Interviewer: The target is the bacterial transcription termination/antitermination protein NusG, with this sequence: MSKWYAVCTLPGREEKVGLELQNRINSKSMQDVITNVFIPTEEVMEIRRGEKRIVKRNLFPGYILVKMKWSEEGRLLIKETSGTIKFAGSNNEPAPLEDDEVEKILQVVEKRREKPQSKSVFEKGERVKIIEGPFVSLEGIVGELNPEKGKLQVMISIFGRETPVELECWQVESI

The starting antibody Fv, numbered sequentially along each chain, is: VH: QVQLVQSGAEVKKPGASVKVSCKASGYTFPNYQIHWVRQAPGQGLEWMGEINFLVGIINYNEKFKSRVTMTRDTSTSTVYMELSSLRSEDTAVYYCARQDPRTGNYLWGQGTTVTVSS VL: DIQMTQSPSSLSASVGDRVTITCRASQGISKGLAWYQQKPGKAPKLLIYSVSTLYTGVPSRFSGSGSGTDFTFTISSLQPEDIATYYCQQNLPSPRTFGQGTKLEIK

Folding the sequences together gives this model.
Amino acid sequence: MSKWYAVCTLPGREEKVGLELQNRINSKSMQDVITNVFIPTEEVMEIRRGEKRIVKRNLFPGYILVKMKWSEEGRLLIKETSGTIKFAGSNNEPAPLEDDEVEKILQVVEKRREKPQSKSVFEKGERVKIIEGPFVSLEGIVGELNPEKGKLQVMISIFGRETPVELECWQVESI
Amino acid sequence: QVQLVQSGAEVKKPGASVKVSCKASGYTFPNYQIHWVRQAPGQGLEWMGEINFLVGIINYNEKFKSRVTMTRDTSTSTVYMELSSLRSEDTAVYYCARQDPRTGNYLWGQGTTVTVSS
Amino acid sequence: DIQMTQSPSSLSASVGDRVTITCRASQGISKGLAWYQQKPGKAPKLLIYSVSTLYTGVPSRFSGSGSGTDFTFTISSLQPEDIATYYCQQNLPSPRTFGQGTKLEIK
Repeated sequence: MSKWYAVCTLPGREEKVGLELQNRINSKSMQDVITNVFIPTEEVMEIRRGEKRIVKRNLFPGYILVKMKWSEEGRLLIKETSGTIKFAGSNNEPAPLEDDEVEKILQVVEKRREKPQSKSVFEKGERVKIIEGPFVSLEGIVGELNPEKGKLQVMISIFGRETPVELECWQVESI
Repeated sequence: QVQLVQSGAEVKKPGASVKVSCKASGYTFPNYQIHWVRQAPGQGLEWMGEINFLVGIINYNEKFKSRVTMTRDTSTSTVYMELSSLRSEDTAVYYCARQDPRTGNYLWGQGTTVTVSS
Repeated sequence: DIQMTQSPSSLSASVGDRVTITCRASQGISKGLAWYQQKPGKAPKLLIYSVSTLYTGVPSRFSGSGSGTDFTFTISSLQPEDIATYYCQQNLPSPRTFGQGTKLEIK
């Protein structure tokens, strides 16, 4: 009977709303009705001033997931929580997520915790600058892409020869 | 370059349904939102709803009271918007637009003209 | 619904003029405000999001400011190619709404 629902929140407030919702669930003894509050995140590697940092980023900004038995009492608790806007779906008929879709989300979250996702929207033929590694400051042309693994091939000129180099997507930036 | 290509113009009678497609090409990362926005002749823009391509989280504008249905086909990289029980005031250009939550990029389709006339 | 009221509804100005368009929300929208440019027969283009952040490739003559319920869009020196209708949009999904538009013409 419990299903997963997406709840729209104020952008940037997902964690605060999730904590407040959990507090309200506990204080009103509604744990049997609303069993889970989940904010899917990924870890993304960034370079700032030459230093690698791992930052958390929401997979679905503006949304949190709740697992609950659908009831008016549970619906009202969520709607009354500061920072919630509505359940995703149409008015008066929220659309629960399919169990297999939620399982995909959980697998993505687990995989990306082990191998942080780089920013990786690059195209073949795009000019890039290498910002980390032994080829730093060199410019090149993007060749073969492997975005699922966060990797790309960049063609750079070394001693007048075009040389393919495999890089992580976080090691380059578009120019 | 990522492109959104929408299906062609439609002429419909009141009471019919229309289904507009929006195909993404050149995009290699699957996690994006597709918004549907319409514009009646000489009028402003009206948001109809959004769908997440990866997991199908959908959020509708209540104005359409379940007349709008959004679906996706991940195998063809296509999103659909179906509007039922058409009225003459539904005559408009219907746009799809992509927003990638990782990059902030916004891309609009070319628009699909739907004409509802007796 | 959150209603967005733009002012003025139309505007004529000369090349080089400073142009200001305002947008007022019926309730607070935090930083969930974007500005779009639409030329005749074309899809809208994003200019500014999160109140004041310029989208990639947008000329620096465009700017945005404001907070809470009152927002301003400015073109510091109007160019001939800026002839368009401009829309503000609030991004809270209950539902997302646009202003009615401001048609900008050049004398």

Designer: All structures and binding effects here are computed predictions, not measurements.

Interviewer: What does heavy-chain Asn31Met/Ile58Leu do?

Designer: It ranks far worse than the start. Asn31 in CDR-H1 hydrogen-bonds to the backbone of target Leu59, and Ile58 in CDR-H2 pairs backbone to backbone with target Gly89. Methionine lacks asparagine's polar amide, which may matter, but the variant has no reliable pose to inspect.

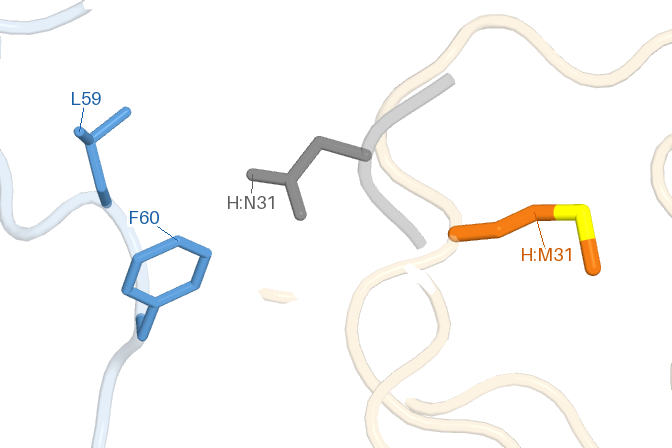
Heavy-chain Asn31Met, laid onto the earlier pose, near target Leu59 and Phe60, with the old side chain gray, the new orange and the target blue. These views use one predicted model apiece and draw its polar contacts as dashes; a bond that most other predictions lack is treated as absent in the text.

Interviewer: And heavy-chain Gly56Pro/Arg102Tyr?

Designer: The predicted effect is positive, making this the best design so far. Arg102 in CDR-H3 sits against target Arg57, a like charge. Tyrosine keeps that packing and hydrogen-bonds to target Glu42, plausibly relieving repulsion. In CDR-H2, Pro56 rests on target Glu101, where glycine has no steady contact. The pose also shifts, so the credit can't be divided.

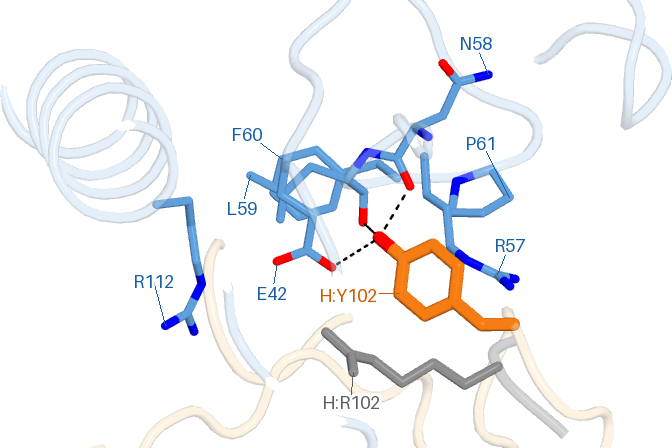
Heavy-chain Arg102Tyr with target Glu42 and Arg57.

Interviewer: Building on that, what about heavy-chain Leu54Tyr/Pro101Arg?

Designer: That ranks worse. Leu54 in CDR-H2 packs against target Phe60 and Val108, whereas tyrosine finds no steady partner. Arg101 in CDR-H3 retains proline's contact with target Pro61 and adds a salt bridge to target Glu132. The lost hydrophobic packing may outweigh the new charge pair.

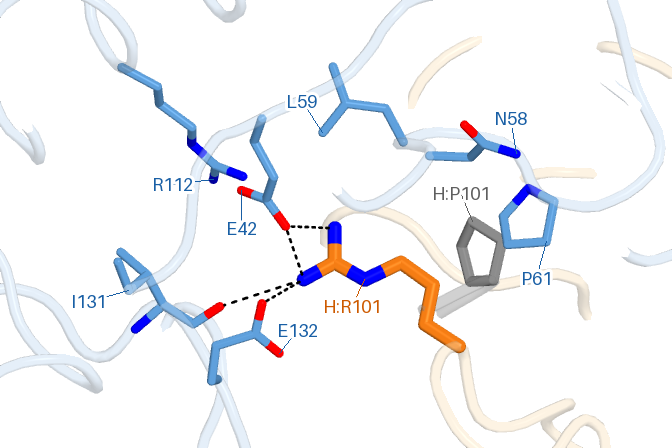
Heavy-chain Pro101Arg with target Pro61 and Glu132.

Interviewer: How does heavy-chain Pro56Ser/Ile58Phe fare?

Designer: It ranks better and becomes the best design so far. Where proline only leans on target Glu101, Ser56 hydrogen-bonds to it through both backbone and side chain. Phe58 preserves the backbone bond to target Gly89 and lays its ring against that residue and target Ala95. Either gain could help, even though heavy-chain Leu54 slips off target Phe60.

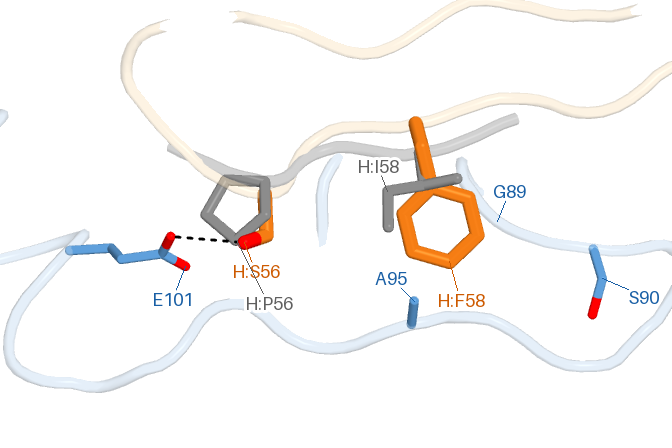
Heavy-chain Pro56Ser/Ile58Phe with target Gly89, Ala95 and Glu101.

Interviewer: What happens with heavy-chain Ser56Thr/Tyr102Val?

Designer: The predicted effect is negative. Threonine reproduces both of serine's bonds to target Glu101, so suspicion falls on Val102. It only grazes target Arg57 and loses tyrosine's packing and hydrogen bond with target Glu42, probably because it is short and nonpolar.

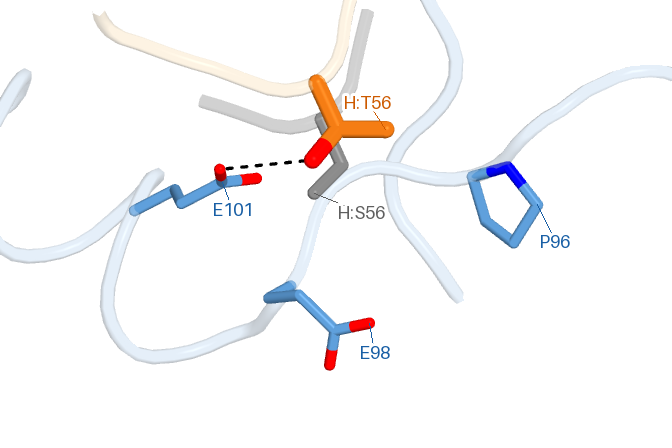
Heavy-chain Ser56Thr with target Pro96, Glu98 and Glu101.

Interviewer: And heavy-chain Asn31Gly/Ser56Arg?

Designer: This one ranks far worse. Gly31 gives up the hydrogen bond to target Leu59. Arginine might seem a natural partner for target Glu101, yet Arg56 keeps only the backbone bond and forms no salt bridge. Two side-chain bonds disappear together, and either loss could contribute.

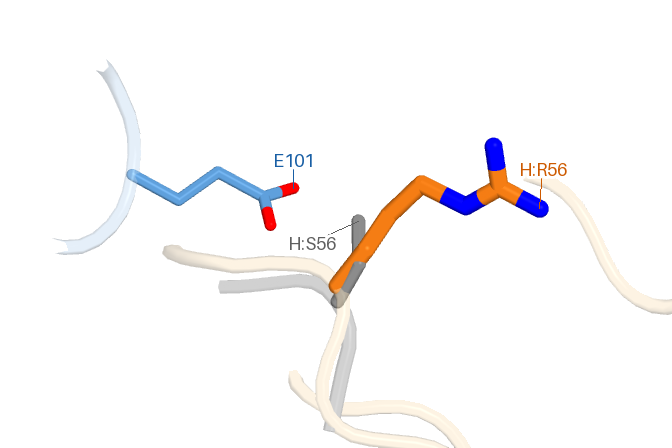
Heavy-chain Ser56Arg beside target Glu101.

Interviewer: What about heavy-chain Phe58Ile/Tyr102Thr?

Designer: It ranks worse than the best design so far. Ile58 holds the backbone bond to target Gly89 but loses the ring's packing there and on target Ala95. Thr102 scarcely reaches target Glu42 and Arg57, which suggests that a hydroxyl needs tyrosine's length to be useful here.

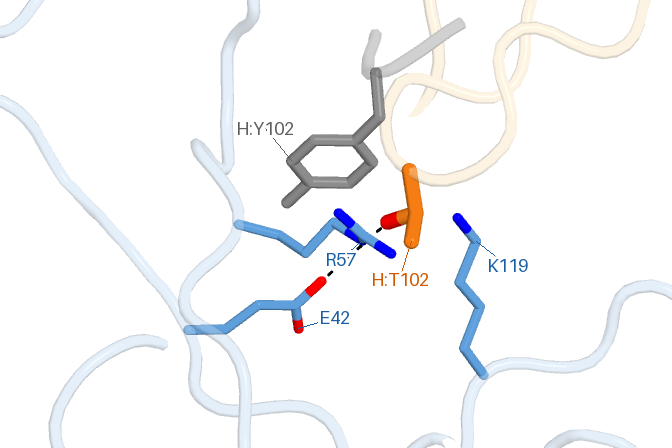
Heavy-chain Tyr102Thr near target Glu42, Arg57 and Lys119, with the old binder laid onto the new pose.

Interviewer: How does heavy-chain Asn31Gly/Phe58Leu compare?

Designer: The predicted effect is strongly negative. Gly31 merely brushes target Leu59 and Phe60, without asparagine's hydrogen bond, and Leu58 retains only the backbone link to target Gly89. In the shifted pose, heavy-chain Tyr102 also loses its bond to target Glu42. Every replacement of Asn31 so far accompanies a large drop, hinting that its amide is an anchor.

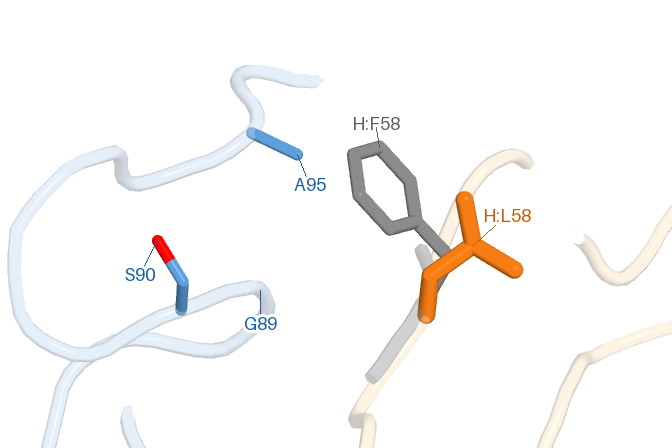
Heavy-chain Phe58Leu with target Gly89, Ser90 and Ala95.

Interviewer: And heavy-chain Thr28Tyr/Phe58Leu?

Designer: It ranks far worse, with no dependable pose. Thr28 in CDR-H1 has no steady target contact to lose, while leucine removes the ring that covers target Gly89 and Ala95. The contacts don't explain so large a drop.

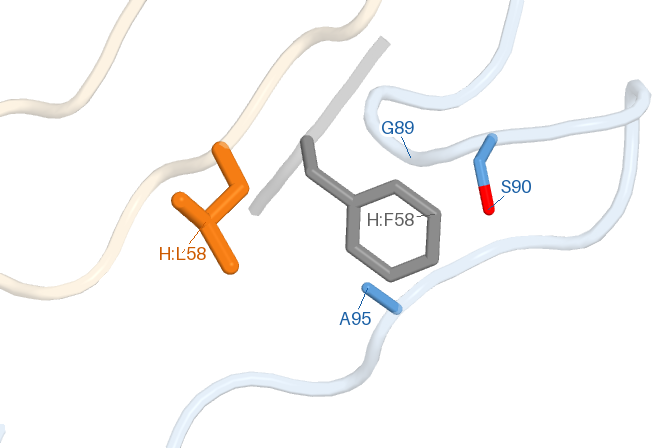
Heavy-chain Phe58Leu near target Gly89, Ser90 and Ala95.

Interviewer: What comes of heavy-chain Ile57Leu with light-chain Pro93Tyr?

Designer: The pair ranks far worse, and its placement is uncertain. Heavy-chain Ile57 normally nestles against target Ala6, Phe60 and Tyr63, and light-chain Pro93 in CDR-L3 touches target Cys8. Leucine's different branching may fit that hydrophobic patch poorly, or replacing the rigid proline may reshape its loop.

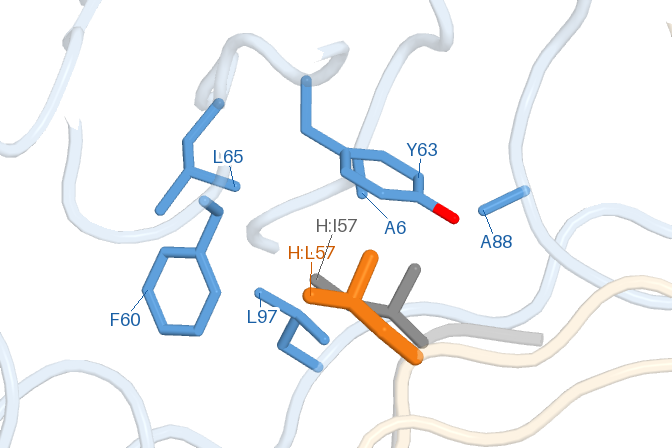
Heavy-chain Ile57Leu among target Ala6, Phe60, Tyr63 and Leu97.

Interviewer: What about heavy-chain Leu54Tyr/Asn59Tyr?

Designer: Here the predicted effect is strongly negative, and no convincing pose emerges. Leu54 has no steady contact in the best design so far, but Asn59 in CDR-H2 packs on target Ala88 and hydrogen-bonds to target Tyr63 and the Gly89 backbone. A bulky ring may not fit where that small amide does.

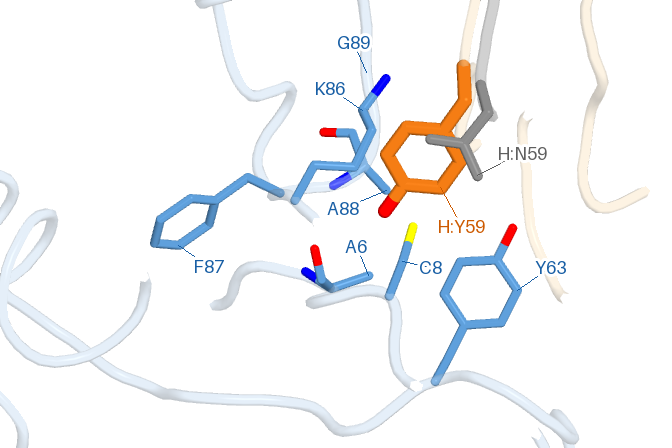
Heavy-chain Asn59Tyr near target Tyr63, Ala88 and Gly89, laid onto the earlier pose.

Interviewer: And heavy-chain Gly26Glu/Ser56Met?

Designer: That ranks far worse, leaving no trustworthy pose. Methionine cannot supply serine's hydroxyl bond to target Glu101. Gly26 in CDR-H1 makes no steady contact, though glycine can permit backbone shapes that glutamate resists. Both explanations are conjecture.

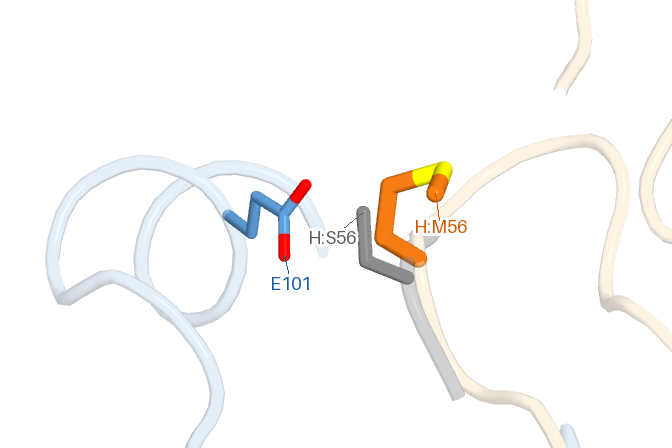
Heavy-chain Ser56Met beside target Glu101.

Interviewer: How does heavy-chain Phe58Leu/Asn59Asp do?

Designer: It ranks worse. Leu58 keeps the backbone bond to target Gly89 and touches target Ala95, but no longer packs on the glycine. Asp59 gains a salt bridge to target Lys86 while surrendering asparagine's contacts with target Tyr63, Ala88 and Gly89. The charge pair apparently doesn't repay the combined losses.

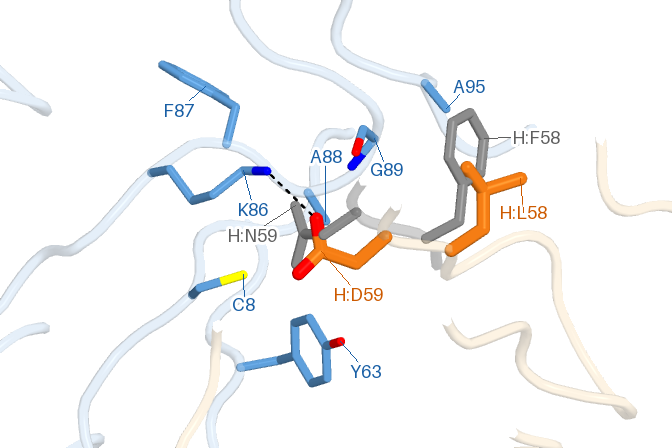
Heavy-chain Phe58Leu/Asn59Asp with target Tyr63, Lys86, Gly89 and Ala95.

Interviewer: What does heavy-chain Phe29Asp/Asn52Gln do?

Designer: The predicted effect is positive, and this is now the best design so far. Phe29 in CDR-H1 has no steady partner, whereas Asp29 forms salt bridges with target Arg112 and Lys119, despite the like charge of target Glu42 nearby. Gln52 in CDR-H2 packs on target Phe60, as asparagine does. As the pose shifts, heavy-chain Leu54 regains target Phe60 and bonds through its backbone to target Lys104, while heavy-chain Ser56 and Asn59 lose their side-chain bonds to target Glu101 and Tyr63, respectively. The salt bridges plausibly help, but neither substitution appears alone.

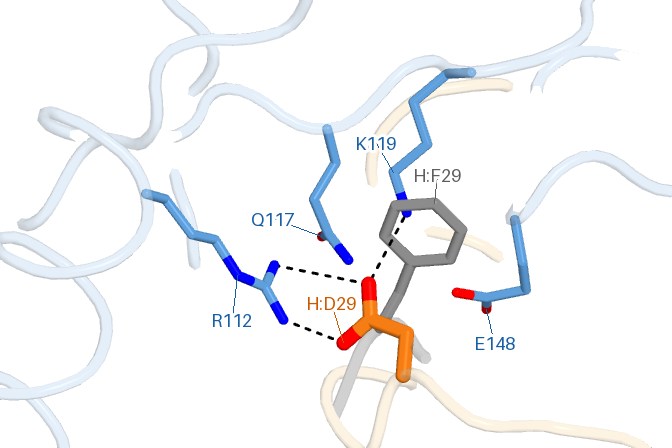
Heavy-chain Phe29Asp with target Arg112 and Lys119, with the old binder laid onto the new pose.

Interviewer: From there, what about heavy-chain Ser56Pro/Phe58Ile?

Designer: The predicted effect is about neutral, so the best design so far stands. Pro56 trades the backbone bond to target Glu101 for packing, and Ile58 keeps only its backbone bond to target Gly89. New contacts, including heavy-chain Glu62 with target Ser90 and Asn91, may compensate. This undoes an earlier gain at no apparent cost, so that pair's value seems to depend on its surroundings.

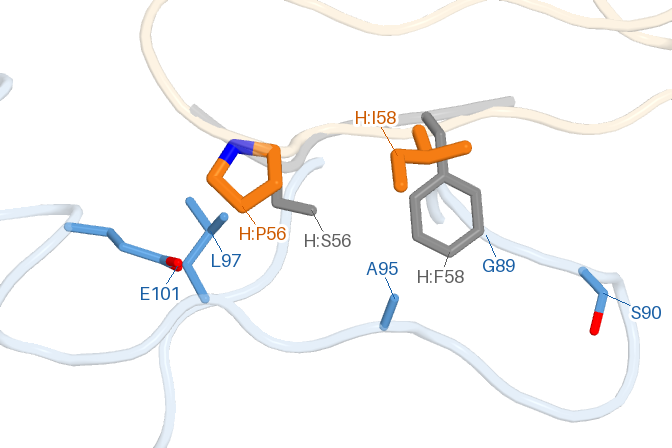
Heavy-chain Ser56Pro/Phe58Ile with target Gly89, Ala95 and Glu101.

Interviewer: And heavy-chain Glu50Asp/Leu54Phe?

Designer: That variant ranks worse. Glu50 in CDR-H2 hydrogen-bonds to target Tyr63, which aspartate, one carbon shorter, hardly reaches. Phe54 retains leucine's packing on target Phe60, Lys104 and Val108 but loses the backbone bond to that lysine. Heavy-chain Ser56 and Asn59 recover hydrogen bonds, seemingly without making up the difference.

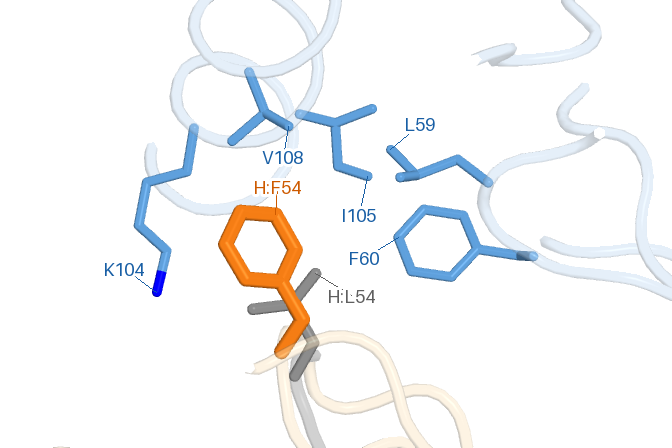
Heavy-chain Leu54Phe with target Phe60, Lys104 and Val108.

Interviewer: What about heavy-chain Leu54Tyr/Ser56Thr?

Designer: It ranks far worse. Thr56 adds a side-chain bond to target Glu101, but Tyr54 loses all of leucine's contacts with target Phe60, Lys104 and Val108. Tyrosine's larger, more polar side chain seems poorly suited to that surface.

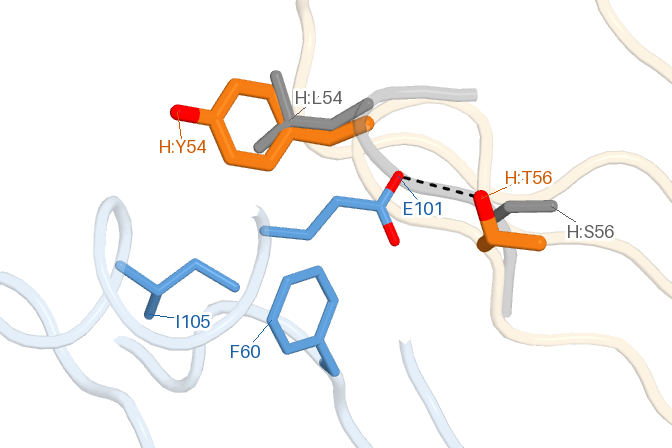
Heavy-chain Leu54Tyr/Ser56Thr near target Phe60, Glu101 and Ile105, with the old binder laid onto the new pose.

Interviewer: Which design comes out best overall?

Designer: The one carrying heavy-chain Phe29Asp/Asn52Gln/Gly56Ser/Ile58Phe/Arg102Tyr. It ranks far better than the start, and its predicted interface is moderately confident. Its sequence is: VH: QVQLVQSGAEVKKPGASVKVSCKASGYTDPNYQIHWVRQAPGQGLEWMGEIQFLVSIFNYNEKFKSRVTMTRDTSTSTVYMELSSLRSEDTAVYYCARQDPYTGNYLWGQGTTVTVSS VL: DIQMTQSPSSLSASVGDRVTITCRASQGISKGLAWYQQKPGKAPKLLIYSVSTLYTGVPSRFSGSGSGTDFTFTISSLQPEDIATYYCQQNLPSPRTFGQGTKLEIK

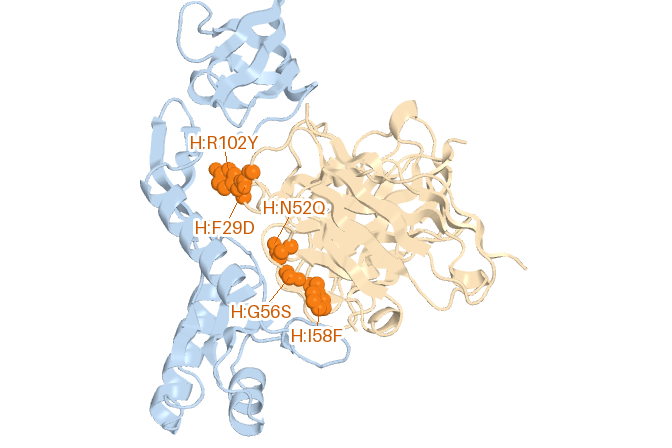
The whole final complex, with the target pale blue, the binder pale orange and side chains that differ from the start as orange spheres.

Interviewer: What does this target want from a binder?

Designer: The predictions favor a hydrophobic center built on CDR-H2. Heavy-chain Leu54, Val55 and Ile57 gather around target Phe60, and the backbone at heavy-chain position 58 pairs with target Gly89. Phenylalanine there adds packing, though isoleucine can serve. Heavy-chain position 56 faces target Glu101 and accepts serine or proline.

Around that center, they favor polar groups with the right reach: heavy-chain Asn31 for the target Leu59 backbone, heavy-chain Glu50 for target Tyr63, and heavy-chain Asn59 for target Lys86. Heavy-chain Asp29 complements target Arg112 and Lys119. Heavy-chain Tyr102 offers a long, neutral side chain beside target Arg57, and in the final pose hydrogen-bonds to target Glu46. Light-chain Leu92 and Pro93 add packing on target Leu10, Pro11 and Ile85.

Because the substitutions come in pairs, the cautions are inferences. On the heavy chain, the predictions argue against replacing Asn31 or Asn59, shortening Glu50 or Tyr102, and placing aromatic rings at 54, arginine or methionine at 56, or leucine at 58. They give little support to a new salt bridge that comes at the expense of existing packing and hydrogen bonds.